Mutating a minibinder against a Bacteroidota thioredoxin family protein

The target is a thioredoxin family protein from Bacteroidota, or possibly one domain of it.

Target sequence: MKIAKGYKNDKMEFKPLENTSQLEKIGEATGTNIIFKHNTTCPISKSVKQKLEQEGDLLPPNTPVFILDLLSHRDISNEVAERFDVPHQSPQLLLIKDGKSIYDEALYDISAKGVADALETSR

Starting design, an 85-residue minibinder: GKEEIKEYARQIIDIVEKNKGKPLKKEDIEKILKLIEKAKKEGYEAVENELEELYNLVKRKGGDLRAQFAIMWQANEILKILDSQ

Computed backbone of the complex, before any changes:
Amino acid sequence: MKIAKGYKNDKMEFKPLENTSQLEKIGEATGTNIIFKHNTTCPISKSVKQKLEQEGDLLPPNTPVFILDLLSHRDISNEVAERFDVPHQSPQLLLIKDGKSIYDEALYDISAKGVADALETSR
Amino acid sequence: GKEEIKEYARQIIDIVEKNKGKPLKKEDIEKILKLIEKAKKEGYEAVENELEELYNLVKRKGGDLRAQFAIMWQANEILKILDSQ
Repeated sequence: MKIAKGYKNDKMEFKPLENTSQLEKIGEATGTNIIFKHNTTCPISKSVKQKLEQEGDLLPPNTPVFILDLLSHRDISNEVAERFDVPHQSPQLLLIKDGKSIYDEALYDISAKGVADALETSR
Repeated sequence: GKEEIKEYARQIIDIVEKNKGKPLKKEDIEKILKLIEKAKKEGYEAVENELEELYNLVKRKGGDLRAQFAIMWQANEILKILDSQ
């Protein structure tokens, strides 16, 4: 991609999901949140994370993206699967709207476009 | 125990390698799922999460050629964990 000087940095930011009170707030929130389950030692998970970072401008605006480190927070990962009724996978992306999972995807199929399409369909 | 799980993981790897370059057939997917179920019944805590991930991967995406690398990686990760026990 050719970019002129002063180009806008489109790299998305991940918010760490580190405790159950954050997860409770996601489950109680009105609006949309994304949970991305990431295994820092897994090459598939690293590749998918980079893809999401590069595709950040395709993600829904005003939807926080939480990153869950699966190696550090196995308990939170188990609660995500239970609370949202989505069988665990790694890497995995969940789109939470009004406290419910309305879309989930795993591995190489994870994409920002997939999230955007799912949100549009849910309207 | 540990040695039985290793044998099941090796059998999973063998099935995937024999089908390199083409999607797994339904009967091979079912065989792999049964091998994972046997491994889970051993109740070996060190790989409990990895076995669950592999089961869900094969069940959801086992027929997708793109998933074969992930299946192989996860099966080998289970072997690596068990070798470190």

All the structures and binding effects described here are computed predictions, and none has been measured.

The starting design meets the target with helices 3 and 4. At one end of helix 3, binder Asn49 rests against target Arg74, which also forms a salt bridge with binder Glu50. In the middle, binder Glu53 hydrogen-bonds to target His88, and binder Asn56 to that histidine's backbone. Further along, binder Leu57 lies against target Leu107, while binder Arg60 and Lys61 reach the target's acidic Asp104, Glu105 and Asp109.

In the loop between the helices, binder Asp64 sits near the like charge of target Asp109. From helix 4, binder Arg66 forms a salt bridge with that same aspartate, Phe69 leans on target Ile44, and Trp73 covers target Cys42 and Pro43.

Every mutation below is in the binder. Each variant is built on, and compared with, the best design so far, which I call the working design.

1. With Arg66Lys, interaction with the target is predicted to be favoured. The arginine on helix 4 pairs with target Asp109, whereas the lysine lies against target Tyr108, and binder Asp64 gains a hydrogen bond to that tyrosine. Lysine keeps the positive charge near an acidic patch, and its flexible carbon chain can rest on an aromatic ring. Engaging Tyr108 seems to be worth more here than the old salt bridge. Lys66 joins the working design.

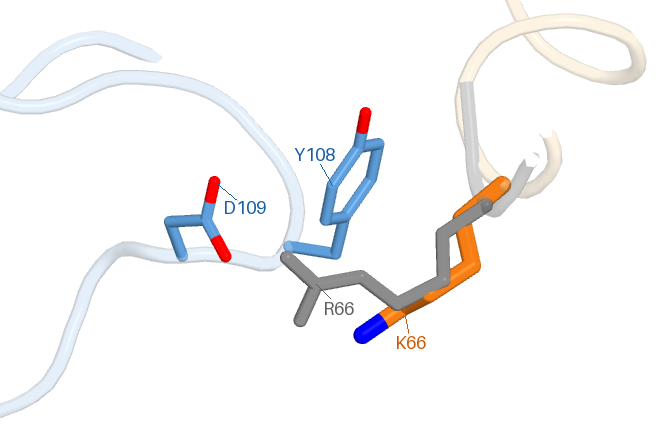
Arg66Lys with target Tyr108 and Asp109; in the close-ups the old side chain is gray, the new one orange and the target's residues blue. These views use one predicted model apiece and draw its polar contacts as dashes; a bond that most other predictions lack is treated as absent in the text.

2. The computed effect of Glu52Tyr on binding is strongly unfavorable. Glu52, on helix 3, has no lasting contact with the target, and the tyrosine reaches target His88. However, binder Glu50 loses its salt bridge to target Arg74, and binder Arg60 loses its hydrogen bond to the backbone of target Asp104. The added ring may disturb how the whole helix sits. Glu52 stays.

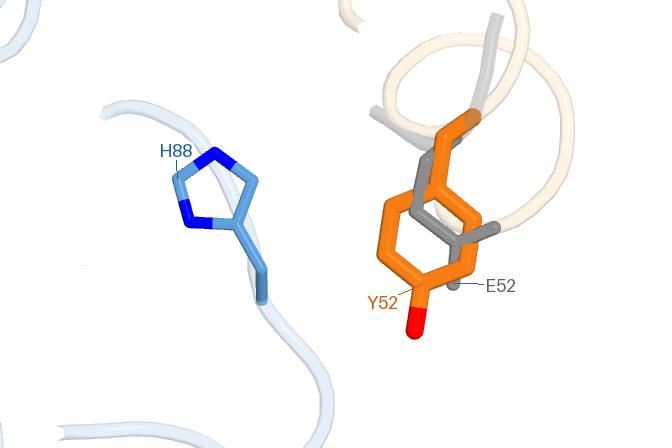
Glu52Tyr beside target His88.

3. Ala67Lys in the binder is likely to give much poorer binding than the working design. The alanine on helix 4 nestles against target Tyr108 and hydrogen-bonds to it through its own backbone, and the lysine does neither. Binder Arg60 shifts from target Asp104 toward Ala106 and Asp109, and binder Lys61 loses its salt bridge with target Glu105. A small side chain probably lets the backbone approach the tyrosine in a way a long one cannot. Ala67 stays.

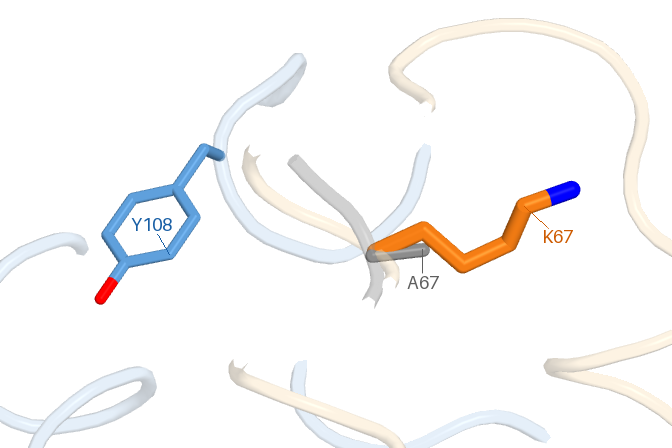
Ala67Lys beside target Tyr108.

4. Introduce Asn49Gln, Asn56Leu and Trp73Ile together and what you get is a steep decline in predicted binding. The variant cannot be placed reliably on the target, so there are no new contacts to read. Leucine cannot make the side-chain hydrogen bond that an asparagine offers the backbone of target His88, and isoleucine has much less surface than tryptophan to lay over target Cys42 and Pro43. Either could matter, as could the longer amide next to target Arg74. None of the mutations is kept.

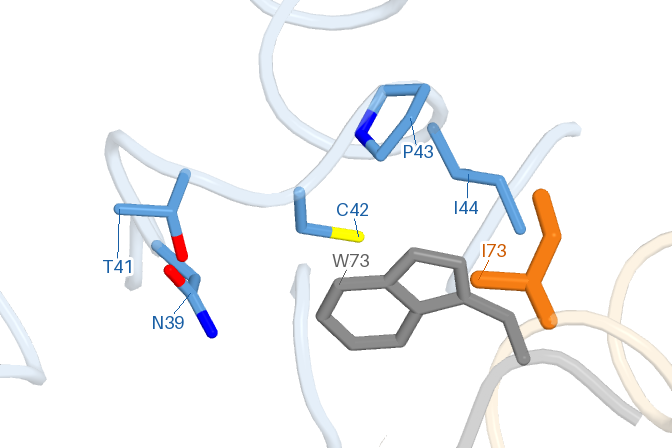
Trp73Ile with target Asn39, Thr41, Cys42, Pro43 and Ile44.

5. Grafting Asn56Asp, Lys66Ser and Ala70Ile onto the working design greatly loosens its modelled grip. Again, the position of the binder is too uncertain to interpret. The mutations put a charge by the backbone of target His88, shorten the chain that lies on target Tyr108, and add branched bulk where alanine only grazes target Ile44 and Leu107. This variant cannot separate those effects, and it is dropped.

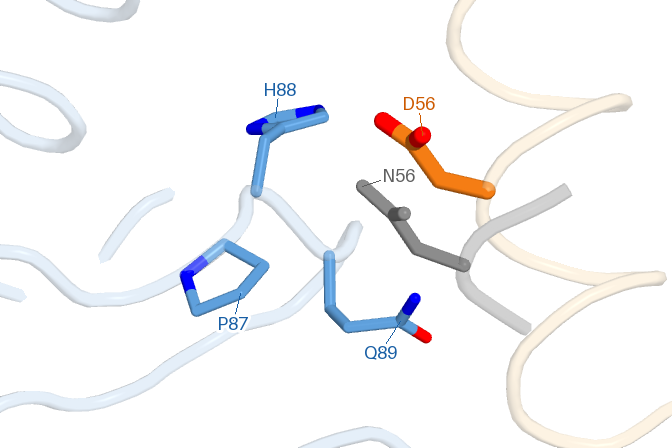
Asn56Asp with target Pro87, His88 and Gln89.

6. Under Ala70Leu, interaction with the target is expected to be disfavoured. The leucine on helix 4 makes fuller contact with target Ile44 than the alanine does, and binder Lys61 picks up target Tyr108. The price is that binder Arg60 lets go of target Asp104 and Lys61 loses its salt bridge with target Glu105. Leucine suits the hydrophobic surroundings, but its size may push helix 3 away from its polar partners. Ala70 stays.

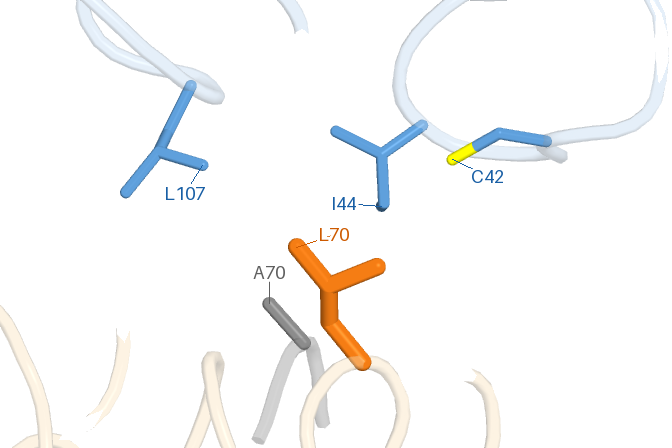
Ala70Leu with target Cys42, Ile44 and Leu107.

7. For Leu57Trp, Lys66Asn and Phe69Leu combined, the predicted effect on binding is very unfavorable. Trp57 still lies against target Leu107, but Asn66 only brushes target Tyr108, and Leu69 trades the phenylalanine's contact with target Ile44 for a faint one with the tyrosine. Binder Asp64 and Ala67 both lose their hydrogen bonds to Tyr108. New contacts from binder Arg60 to target Gln89 and from binder Ala70 to target Leu107 apparently do not compensate. No single mutation can be blamed, and the set is discarded.

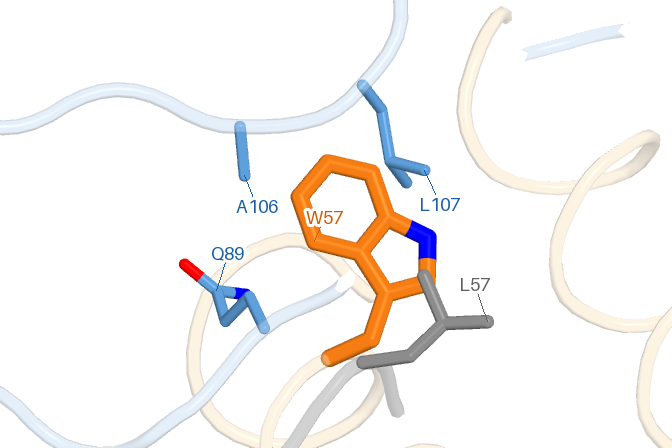
Leu57Trp with target Gln89, Ala106 and Leu107.

8. Asn56Asp on its own likely makes a much poorer binder than the working design. The hydrogen bond to the backbone of target His88 gives way to one with target Gln89. Binder Arg60 also loses its bond to the backbone of target Asp104, and binder Lys61 moves off target Ala106 and onto Tyr108. Asparagine and aspartate are nearly the same shape, but only the amide can donate a hydrogen bond to a backbone carbonyl, which is a plausible explanation. This mutation alone could account for the result of variant 5, though that does not clear the other two. Asn56 stays.

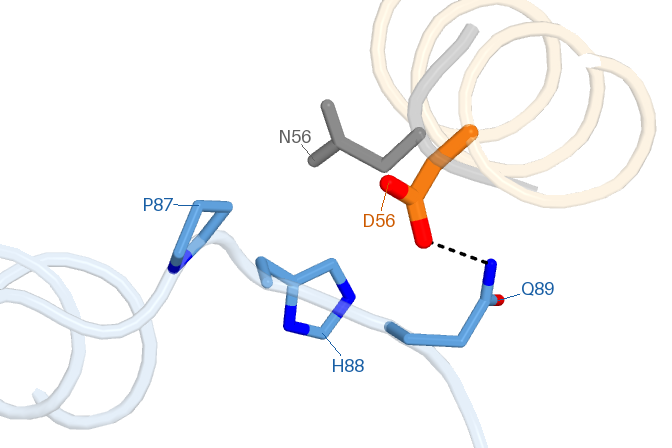
Asn56Asp shown against target Pro87, His88 and Gln89.

9. Introduce Lys66Val, Ala67Ser and Trp73Met and predicted binding falls sharply. No dependable arrangement of the complex emerges. In the working design, Lys66 and Ala67 rest on target Tyr108 and Trp73 on target Cys42 and Pro43, so the variant alters two contact patches of helix 4 at once. Weakening both may be too much, but the individual contributions are unknown. Nothing carries forward.

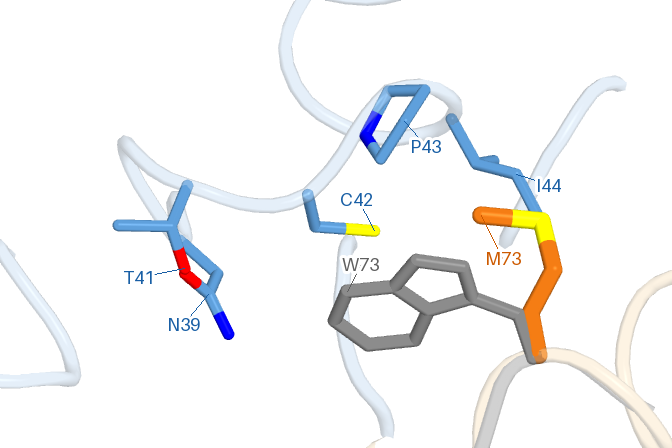
Trp73Met with target Asn39, Thr41, Cys42, Pro43 and Ile44.

10. Grafting Asn49Phe onto the working design improves its predicted grip. The asparagine touches only target Arg74, while the phenylalanine spreads across Arg74, Ser77 and His88. Those residues are polar, but arginine and histidine both have flat faces that suit an aromatic ring. Elsewhere, binder Ala70 settles against target Leu107, while binder Asp64 and Ala67 lose their hydrogen bonds to target Tyr108. The broader contact at position 49 seems to outweigh that loss, and Phe49 joins the working design.

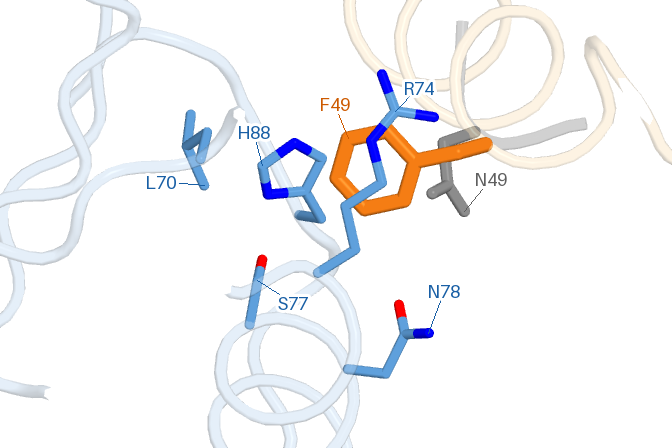
Asn49Phe with target Leu70, Arg74, Ser77, Asn78 and His88.

11. With Glu52Tyr, now on the Phe49 background, the modelled interaction is strongly disfavoured. The tyrosine again reaches target His88, where the glutamate has no regular partner. Binder Phe49 slides off that histidine toward target Leu70, and binder Asn56 still touches the histidine but loses the bond to its backbone. Binder Glu53 gains a hydrogen bond to target Ser90. The losses differ from those in variant 2, but both suggest that a bulky ring here displaces useful contacts along helix 3. Glu52 stays.

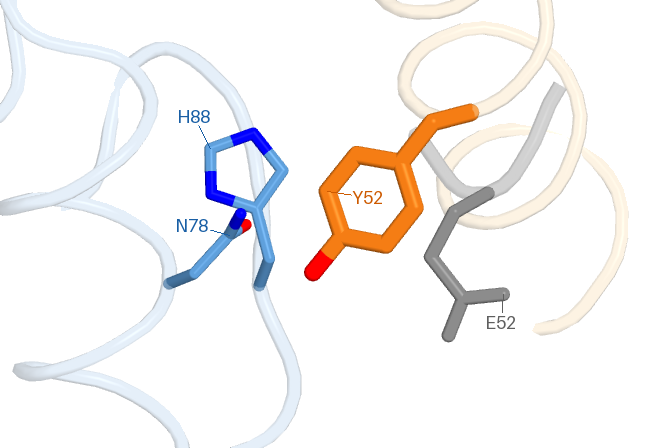
Glu52Tyr with target Asn78 and His88.

12. The computed effect of Phe49Gln on binding is heavily unfavorable. Glutamine still reaches target Arg74 and His88 but misses Ser77, and binder Ala70 comes away from target Leu107. Binder Asp64 recovers its contact with target Tyr108 and binder Glu53 gains a backbone hydrogen bond with target Gln89, which is not enough. Since both amides tried at position 49 fall behind phenylalanine, the broad nonpolar ring is probably what this spot prefers. Phe49 stays.

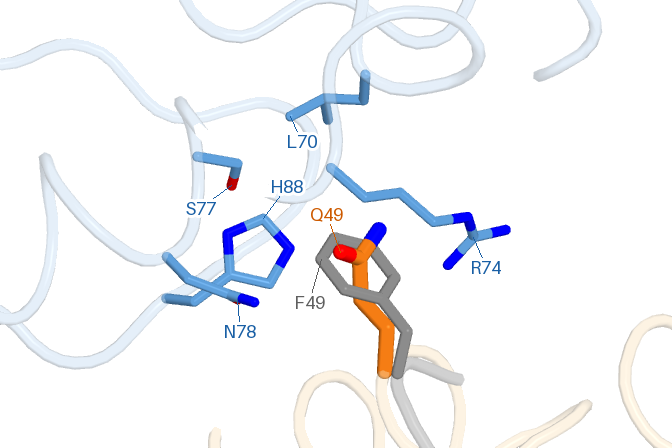
Phe49Gln with target Leu70, Arg74, Ser77, Asn78 and His88.

13. Asp64Glu likely leaves binding on par with the working design. The longer side chain keeps a negative charge close to target Asp109, so the situation in this loop hardly changes. Asp64 is retained.

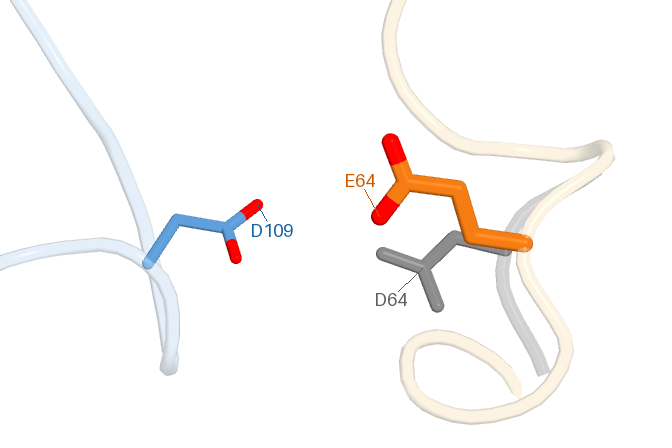
Asp64Glu beside target Asp109.

14. Introduce Asp64Ser and you get essentially no shift in predicted binding. Serine removes the like charge near target Asp109 and forms no persistent contact of its own. Together with the glutamate result, this suggests that the apparent repulsion costs little, perhaps because water screens it. Asp64 is retained again.

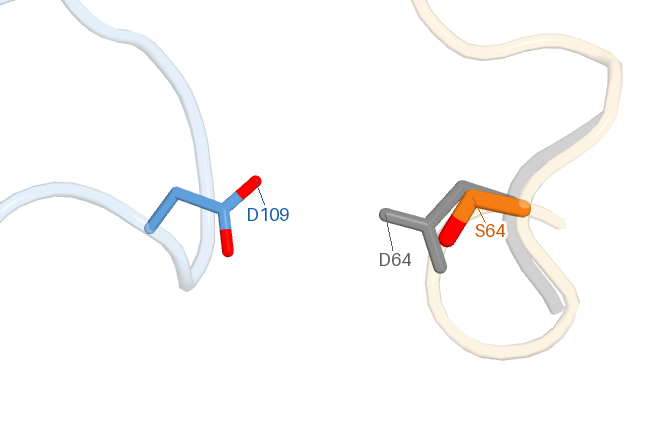
Asp64Ser beside target Asp109.

15. Grafting Glu53Ser onto the working design loosens its expected grip. The glutamate in the middle of helix 3 hydrogen-bonds to target His88 and lies against both that residue and Ser90. Serine only skims target His88, Gln89 and Ser90. It can form hydrogen bonds too, but it is probably too short to do so from here. Glu53 stays.

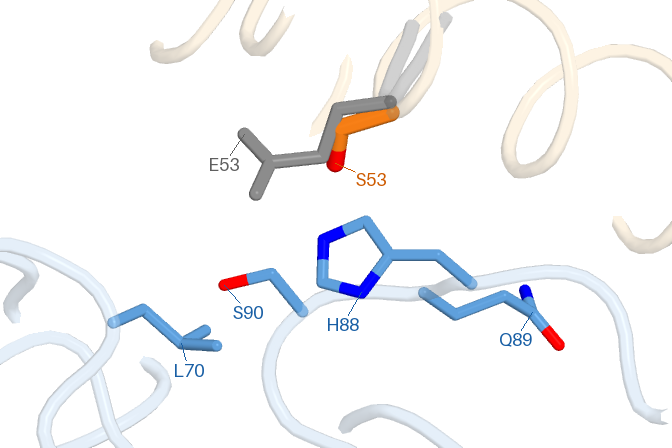
Glu53Ser with target Leu70, His88, Gln89 and Ser90.

16. With Ile29Leu, Gly43Lys and Gln74Phe together, interaction with the target is predicted to be favoured. Binder positions 29, in helix 2, and 43, in a loop, make no sustained target contact before or after. On helix 4, Phe74 rests against target Ser90, which the glutamine hardly reaches. Binder Asn56 adds a backbone hydrogen bond with target Gln89 and binder Asp64 regains target Tyr108, while binder Ala70 loses its close contact with target Leu107. Phe74 is the most visible change at the interface, but the other two could act through the binder's fold, so the credit belongs to the set. All three are kept.

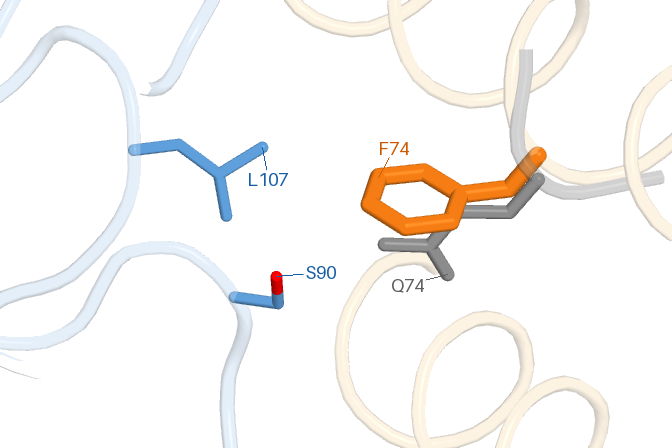
Gln74Phe with target Ser90 and Leu107.

The best design overall is variant 16, which differs from the start by Ile29Leu, Gly43Lys, Asn49Phe, Arg66Lys and Gln74Phe. It is predicted to bind far better than the starting design, and its interface is modelled with confidence.

Final sequence: GKEEIKEYARQIIDIVEKNKGKPLKKEDLEKILKLIEKAKKEKYEAVEFELEELYNLVKRKGGDLKAQFAIMWFANEILKILDSQ

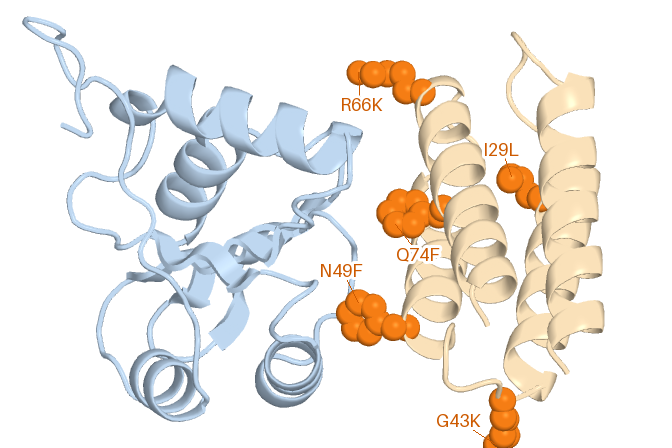
The whole final complex, with the target in pale blue, the binder in pale orange and the side chains that differ from the start as orange spheres.

So what does this target want? Along helix 3, the predictions favor an aromatic ring at binder position 49 to cover target Arg74, Ser77 and His88. They also favor the long, polar Glu53 for the side chain of target His88 and the neutral amide of Asn56 for its backbone. Binder Glu50, Arg60 and Lys61 complement the charges of target Arg74 and the acidic stretch around Asp104, and binder Leu57 covers target Leu107, though none of these four is tested alone.

On helix 4, the predictions favor lysine over arginine at 66 and a small alanine at 67, both against target Tyr108, with another alanine at 70. The best design also has Phe69 and Trp73 over target Cys42, Pro43 and Ile44, and Phe74 on target Ser90, but the evidence for these aromatics comes only from combined mutations. Binder position 64 tolerates aspartate, glutamate or serine.

The mutations to avoid, going by the predictions, are added bulk at 52, 67 or 70, a negative charge at 56, a short side chain at 53 and an amide in place of the ring at 49. Judge any new contact by what it displaces, because several of the poorer variants gain one locally while losing hydrogen bonds or salt bridges elsewhere.